User: Here is the target, a HIT domain-containing protein from Neoptera: MAWRFALLKASKDPNKIIYSDEMMSVIVDPYAKSEKHFLVVAKKDISSISSAKKEDLEILKAMDAKGREIAKAKGEGKQFKFGYHAEPSMERLHLHVISDDFNSPALKNLKHWNSFNTSFFIDSEKAIKDLEKEGKVILPSKDEINEYLKTKLKCHKCEFVPKNMPKLKTHLLTHL

The starting design is a 64-residue minibinder: QRELTPEEEESEEYQKKREETAEEDDLREQREFLGALYQIAMQDGYTDEEFFREFGSFIRRTRS

Folding the sequences together gives this model.
Amino acid sequence: MAWRFALLKASKDPNKIIYSDEMMSVIVDPYAKSEKHFLVVAKKDISSISSAKKEDLEILKAMDAKGREIAKAKGEGKQFKFGYHAEPSMERLHLHVISDDFNSPALKNLKHWNSFNTSFFIDSEKAIKDLEKEGKVILPSKDEINEYLKTKLKCHKCEFVPKNMPKLKTHLLTHL
Amino acid sequence: QRELTPEEEESEEYQKKREETAEEDDLREQREFLGALYQIAMQDGYTDEEFFREFGSFIRRTRS
């Protein structure tokens, strides 16, 4: 009972869900890590991209197509990345549709940055190709994941090497 | 919102505090995502029991 009220209060933002069909919903990420950040959320009980099976190929393709459609319709001409986290912190398969500016107060630490800007971020088309060809999505090993998340900060668009996150975030403004 | 000195930005105490704050923010983010999942599930006709059965582990992790 108490957990229901807490979840209901958290879920009362009427603008979160911007699309829904039989296979998926699309939400605006309330903790966007960029100026535009959407999540395409599978309705099938798939916990993460590591659990995707060949039978899920149609769902992955539909999610990719919808994410690109949403980026075009609501992305205001920005450039987007489309992908999955290799080891997500949030259960239920969700595709990140995120603009590549990373201009957000919610982007705060090394782990946030590296989760989108290293091979921890599994490109959606690569995930689909892996599943088609190998029957599973090819993911980095656990040791590789740990190293990716600790990768030294570097701008994704130029050779600038910031001292810390605040310096990176100030620098990223030069690429808007 | 306080601007940090260079020494504060490099201190081990400051880095530890930033990590703890980031973990709290990540937990809040997970709760919001769970709330969105709940709203989606209710639109699809789930009972609360069905939702808890499917997401119970996640619910318990985000309440702490």

How does it sit on the target?

Reply: Nothing here has been measured, so the structures and all effects on binding are computed predictions. The binder mainly uses its second and third helices. On helix 2, Phe33 nestles among the target's Ile27, Leu39, Val41, Met90 and His94, while Tyr38 lies against the target's Trp3, Leu7 and Leu8. Helix 3 also covers Trp3 and reaches the target loop holding Met90, Glu91 and Arg92. Salt bridges flank these largely nonpolar patches.

User: What does R61K do?

Reply: Predicted affinity is about unchanged. Arg61, on binder helix 3, rests against the target's Glu91 and forms a salt bridge with it. Lysine keeps the bridge without the packing, which suggests that positive charge is the useful feature here. A separate bridge from binder Glu10 to target Lys163 also disappears. The starting design remains the current lead.

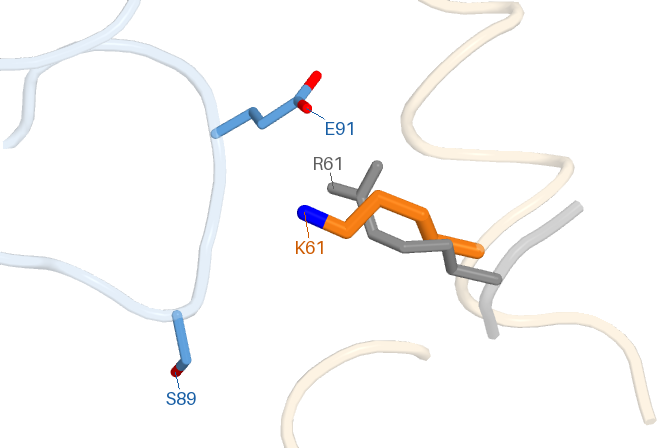
R61K beside target Ser89 and Glu91, with the old side chain gray, the new one orange and target residues blue. In every panel, a dashed line is a polar contact in that particular model; the description keeps to bonds found in a majority of the models.

User: How about F33A?

Reply: The modelled interaction gets far weaker. The binder's Phe33 ring fills a hydrophobic pocket that alanine's methyl group could hardly occupy. This mutant cannot be placed reliably on the target, so an emptied pocket is an inference from the starting structure.

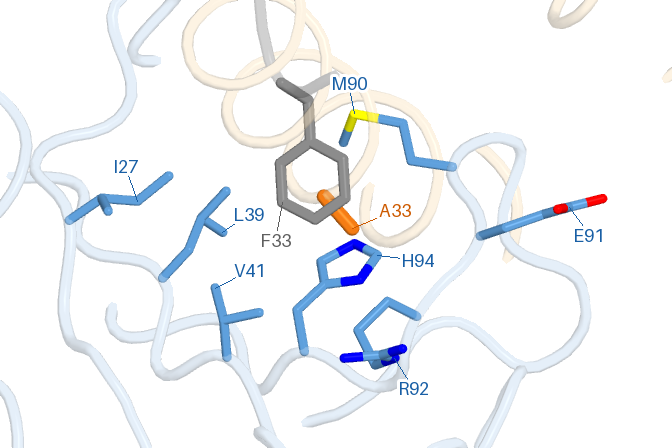
F33A laid onto the earlier design's pose, among target Ile27, Leu39, Val41, Met90 and His94.

User: And D26Y together with F33Q?

Reply: Predicted affinity falls sharply. On binder helix 2, the pair replaces both the pocket-filling ring and Asp26, which hydrogen-bonds to the target's His112. No dependable pose emerges. A polar glutamine probably suits the pocket poorly, although the loss cannot be divided between the two substitutions.

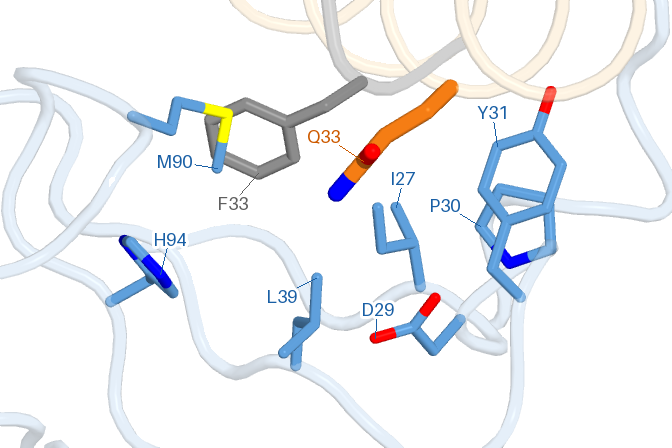
F33Q with target Ile27, Leu39, Met90 and His94.

User: What happens with Q43F?

Reply: Predicted binding is weaker. Gln43, on binder helix 2, only grazes the target's Ile17 and Ser20. The mutant's placement is uncertain, and those light original contacts do not explain the loss.

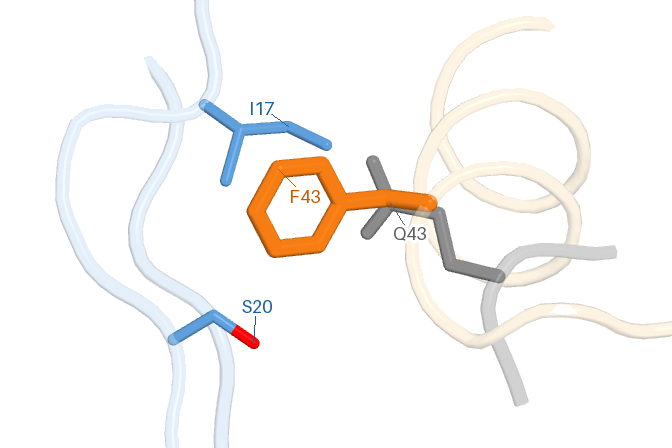
Q43F near target Ile17 and Ser20.

User: What about D26L alone?

Reply: This substitution is predicted to be harmful. Leucine cannot make the hydrogen bond that binder Asp26 offers the target's His112. That is a plausible cause, though there is no trustworthy structure of the mutant complex to check it against.

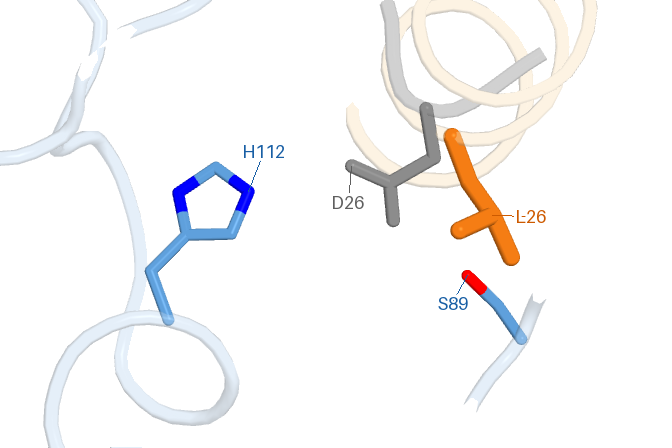
D26L with target Ser89 and His112.

User: Suppose E10Q and E32L are combined?

Reply: Predicted affinity stays about level. On binder helix 1, Gln10 gives up glutamate's salt bridge to the target's Lys163. On helix 2, Leu32 loses the bridge to target Lys16 but touches Tyr31 as well as the neighbouring Pro30. Added packing may offset the lost charge pairs, or neither may matter much. Neither substitution is carried forward.

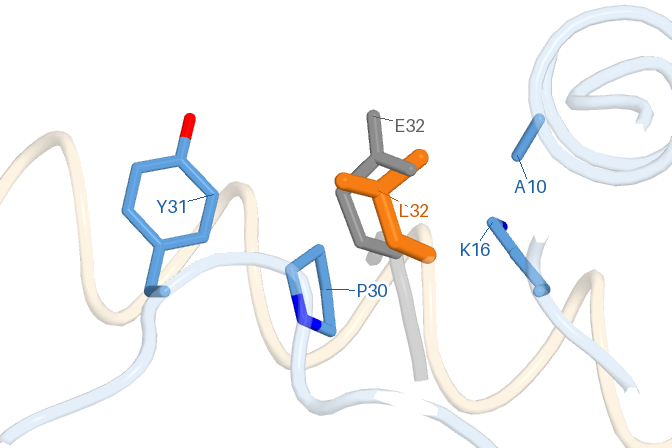
E32L beside target Lys16, Pro30 and Tyr31.

User: What is the effect of E29D with I59F?

Reply: Predicted affinity decreases. Glu29, on binder helix 2, lies against the target's Tyr31 and pairs with Lys33, while Ile59 on helix 3 touches target Trp3. The shorter aspartate might reach the lysine less well, or the larger ring might crowd the tryptophan. With the bound arrangement unresolved, both remain guesses.

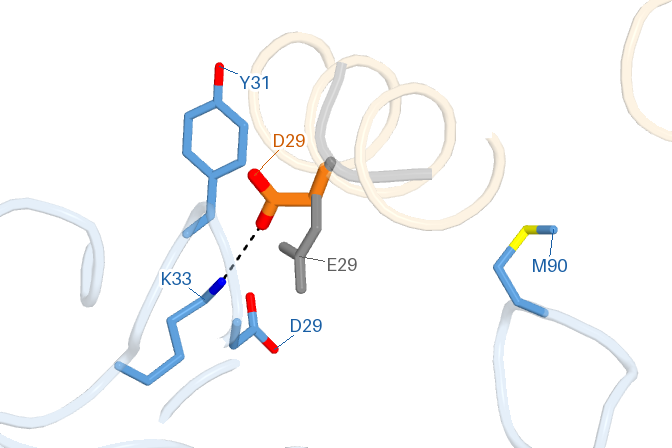
E29D with target Asp29, Tyr31, Lys33 and Met90.

User: And G35I plus A36H?

Reply: Together they make the modelled interaction weaker. On binder helix 2, Gly35 skims the target's Leu7 and Ser11, and Ala36 sits against its Ile27. Larger side chains may not fit where the helix comes this close, though the mutant's position is too doubtful to show a clash.

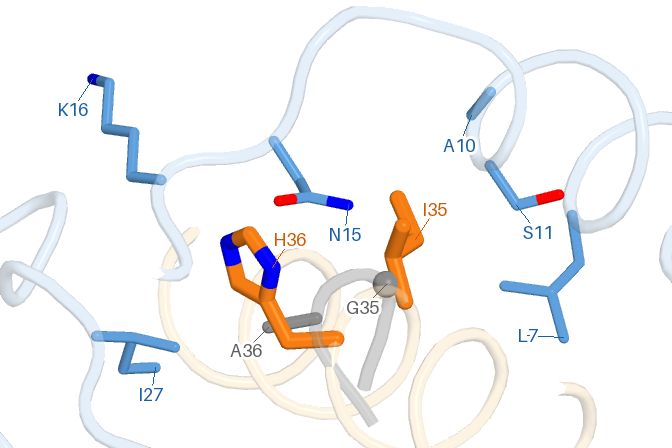
G35I and A36H near target Leu7, Ser11, Asn15 and Ile27.

User: How does Q39I fare?

Reply: It is predicted to be harmless, with no real gain. Isoleucine on binder helix 2 meets the target's Ser11 and Ile17 just as glutamine does, so this spot seems to accept either a polar or a nonpolar side chain. The starting design is still the current lead.

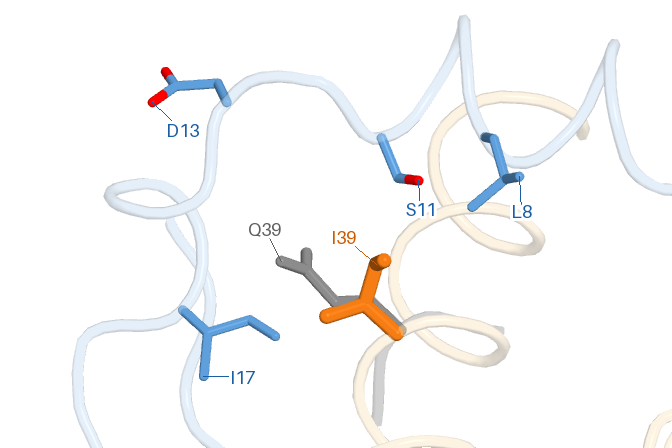
Q39I with target Ser11 and Ile17.

User: What comes of F52E with R63F?

Reply: The modelled interaction gets stronger, and this mutant becomes the current lead. Both positions lie on binder helix 3. Arg63 only brushes the target's Trp3, whereas Phe63 settles against Ala6 and Leu7 on the same target helix. Glu52 still touches Trp3, as phenylalanine does. Covering more of that nonpolar surface is a likely benefit, but neither substitution is tested alone.

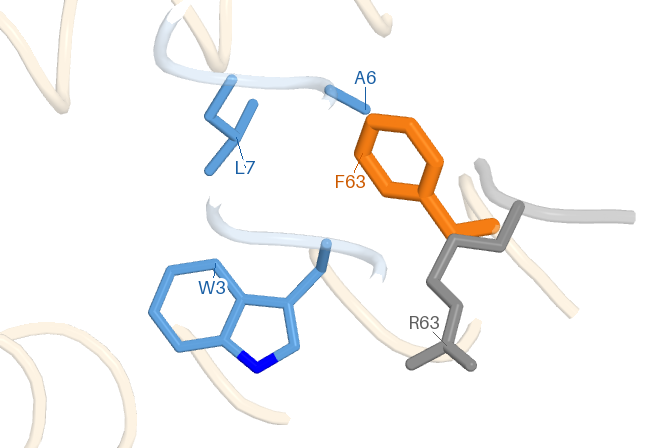
R63F alongside target Trp3, Ala6 and Leu7.

User: What do E32V and F58L do on that background?

Reply: Predicted affinity rises, and both join the current lead. On binder helix 2, Val32 trades the salt bridge with target Lys16 for contact with Tyr31, while still touching Pro30. On helix 3, Leu58 meets target Met90 and Glu91 as phenylalanine does, and nearby Arg61 gains a hydrogen bond to the backbone of target Ser89. A nonpolar residue plausibly suits the proline and tyrosine rings, but Leu32 makes the same contacts in a mutant with no net gain, so valine cannot be given the credit.

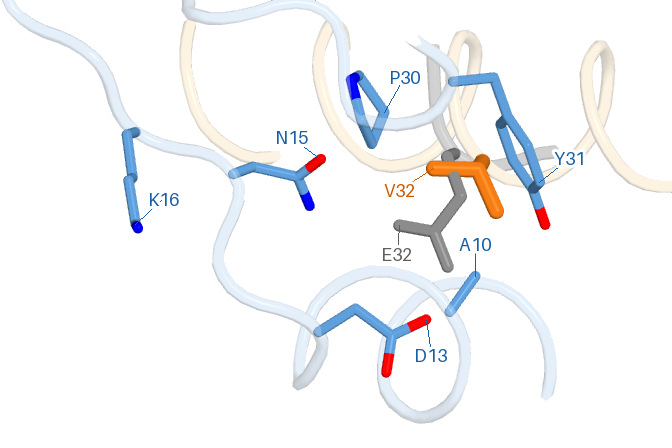
E32V beside target Lys16, Pro30 and Tyr31.

User: How about E29L?

Reply: Predicted binding is weaker than for the current lead. Binder Leu29 touches more of the target, adding Asp29, Pro30 and Met90 to Tyr31, but it forfeits glutamate's salt bridge with target Lys33. Binder Val32, Ile40 and Asp44 also lose some packing. A well-placed negative charge seems worth more here than extra nonpolar contact.

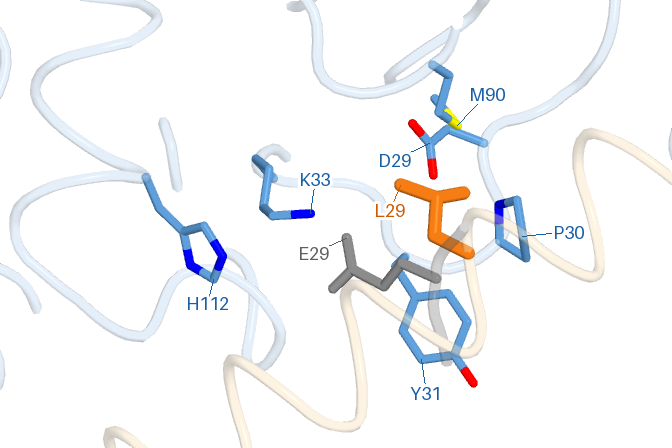
E29L among target Asp29, Pro30, Tyr31, Lys33 and Met90.

User: What if F51M is paired with F55V?

Reply: Predicted affinity decreases steeply. On binder helix 3, Phe51 covers the target's Trp3 and Leu7, and Phe55 lies along its Arg92. Neither replacement holds a lasting contact, and the binder shifts, with its Ile40 leaving target Ile17 and Val41. One or both broad rings probably help seat the whole binder.

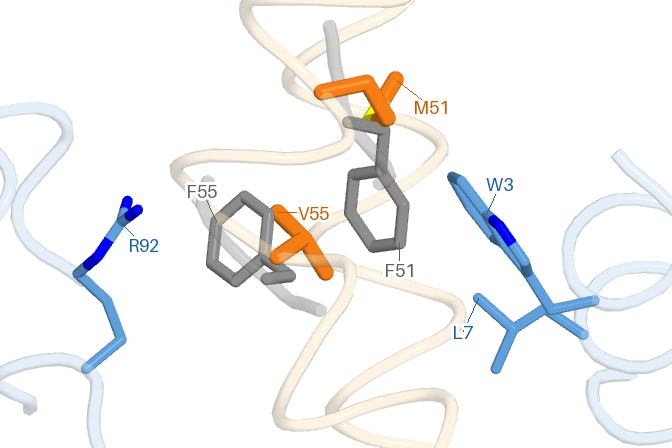
F51M and F55V with target Trp3, Leu7 and Arg92.

User: And F33N with I40V?

Reply: The pair is predicted to be very harmful, and no credible complex results. In the current lead, binder Phe33 contacts target Leu39, Met90 and His94, while Ile40, further along helix 2, contacts target Ile17, Ser25 and Val41. Valine's shorter reach may contribute, but a small polar asparagine in the pocket would fit the large losses whenever Phe33 is replaced.

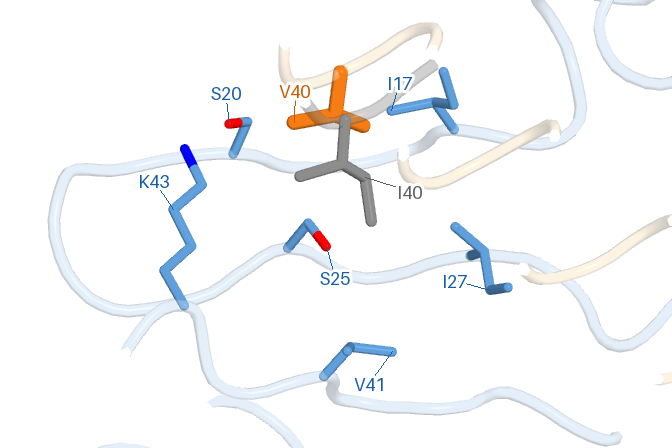
I40V near target Ile17, Ser25 and Val41.

User: What does Q43F do alongside E52I?

Reply: Predicted affinity falls. Binder Phe43 now rests on the target's Ile17 and Ser20, while Ile52 stays against target Trp3 but loses the hydrogen bond glutamate makes to it in the current lead. Binder Arg61 also loses its bond to target Ser89. Since Q43F alone is unfavourable in the starting design, E52I is not necessarily to blame.

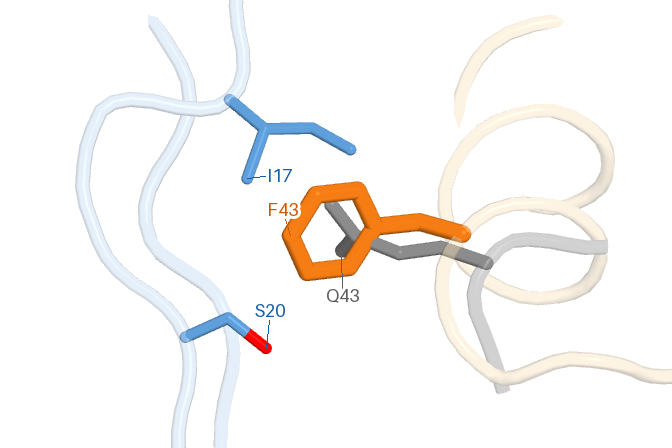
Q43F with target Ile17 and Ser20.

User: What happens with T62L?

Reply: This substitution is predicted to be helpful and is kept in the current lead. Position 62, on binder helix 3, touches the target's Met90 with either side chain, so no new partner explains the gain. Leucine is larger and lacks threonine's hydroxyl, which probably makes it a better match for the nonpolar methionine.

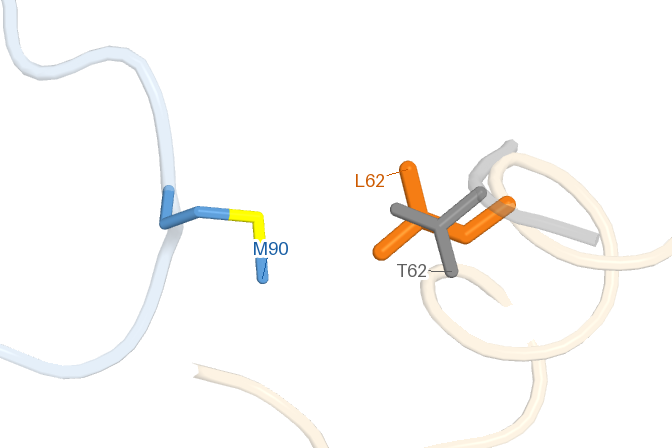
T62L beside target Met90.

User: How does R61E fare?

Reply: Predicted binding is much weaker. Binder Arg61 pairs with the target's Glu91 and hydrogen-bonds to the backbone of its Ser89. Glutamate does neither and is probably repelled by Glu91. Given that lysine is tolerated in the starting design, this points to a need for positive charge.

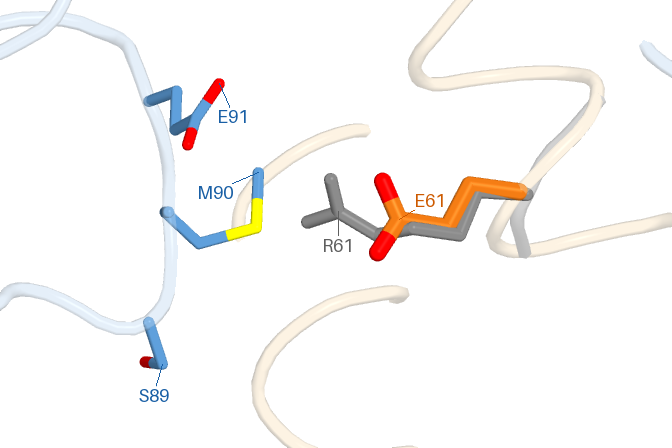
R61E with target Ser89, Met90 and Glu91.

User: What about D48Q with E54L?

Reply: The modelled interaction gets weaker. On binder helix 3, Asp48 touches the target's Met1 and Trp3 and forms a salt bridge with Arg4, while Glu54 forms one with target Arg92. Gln48 hardly reaches Arg4, and Leu54 finds no stable partner. The lost bridges seem to outweigh both a new one from binder Glu52 to Arg4 and any relief from removing a negative charge near target Asp45.

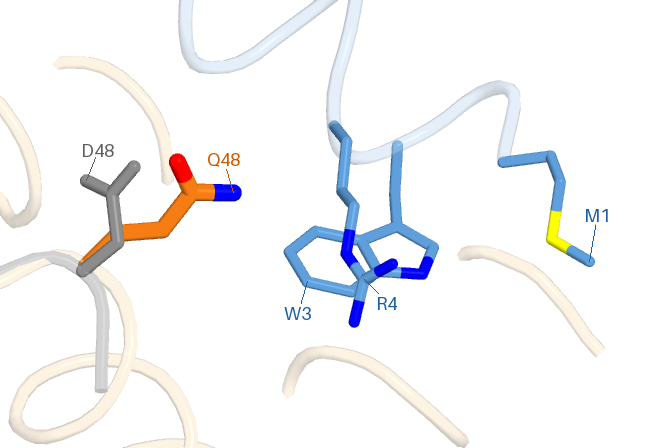
D48Q near target Met1, Trp3 and Arg4.

User: Which design comes out best overall?

Reply: It is the current lead, carrying E32V, F52E, F58L, T62L and R63F. Its predicted binding is far stronger than the starting design's, and its interface is modelled with confidence.

Its sequence is: QRELTPEEEESEEYQKKREETAEEDDLREQRVFLGALYQIAMQDGYTDEEFEREFGSLIRRLFS

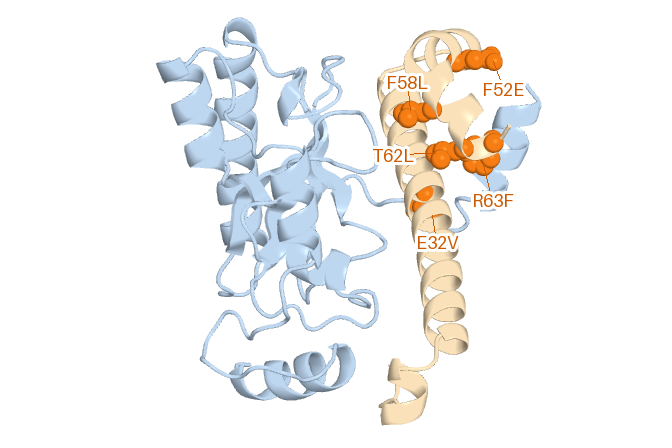
The whole final complex, with the target pale blue, the binder pale orange and side chains that differ from the start as orange spheres.

User: So what does this target want from a binder?

Reply: The predictions favor an aromatic core: binder Phe33 in the pocket by target Leu39, Met90 and His94, with binder Phe51 and Phe55 against target Trp3 and Arg92. Around it, they favor leucine at binder position 62 on target Met90. Binder Val32, Leu58 and Phe63 also offer nonpolar contact, although each improves the design only as part of a pair.

At the rim, they favor matched polar partners. Binder position 61 needs a positive charge facing target Glu91. Binder Glu29 suits target Lys33, binder Asp26 appears worth keeping, and acids at binder positions 48 and 54, judged together, suit target Arg4 and Arg92.

They argue against shrinking the aromatic anchors, reversing the charge at binder position 61, enlarging positions 35 and 36 together, or putting phenylalanine at 43. Touching more of the target does not by itself raise predicted affinity, especially when it costs the salt bridge to target Lys33.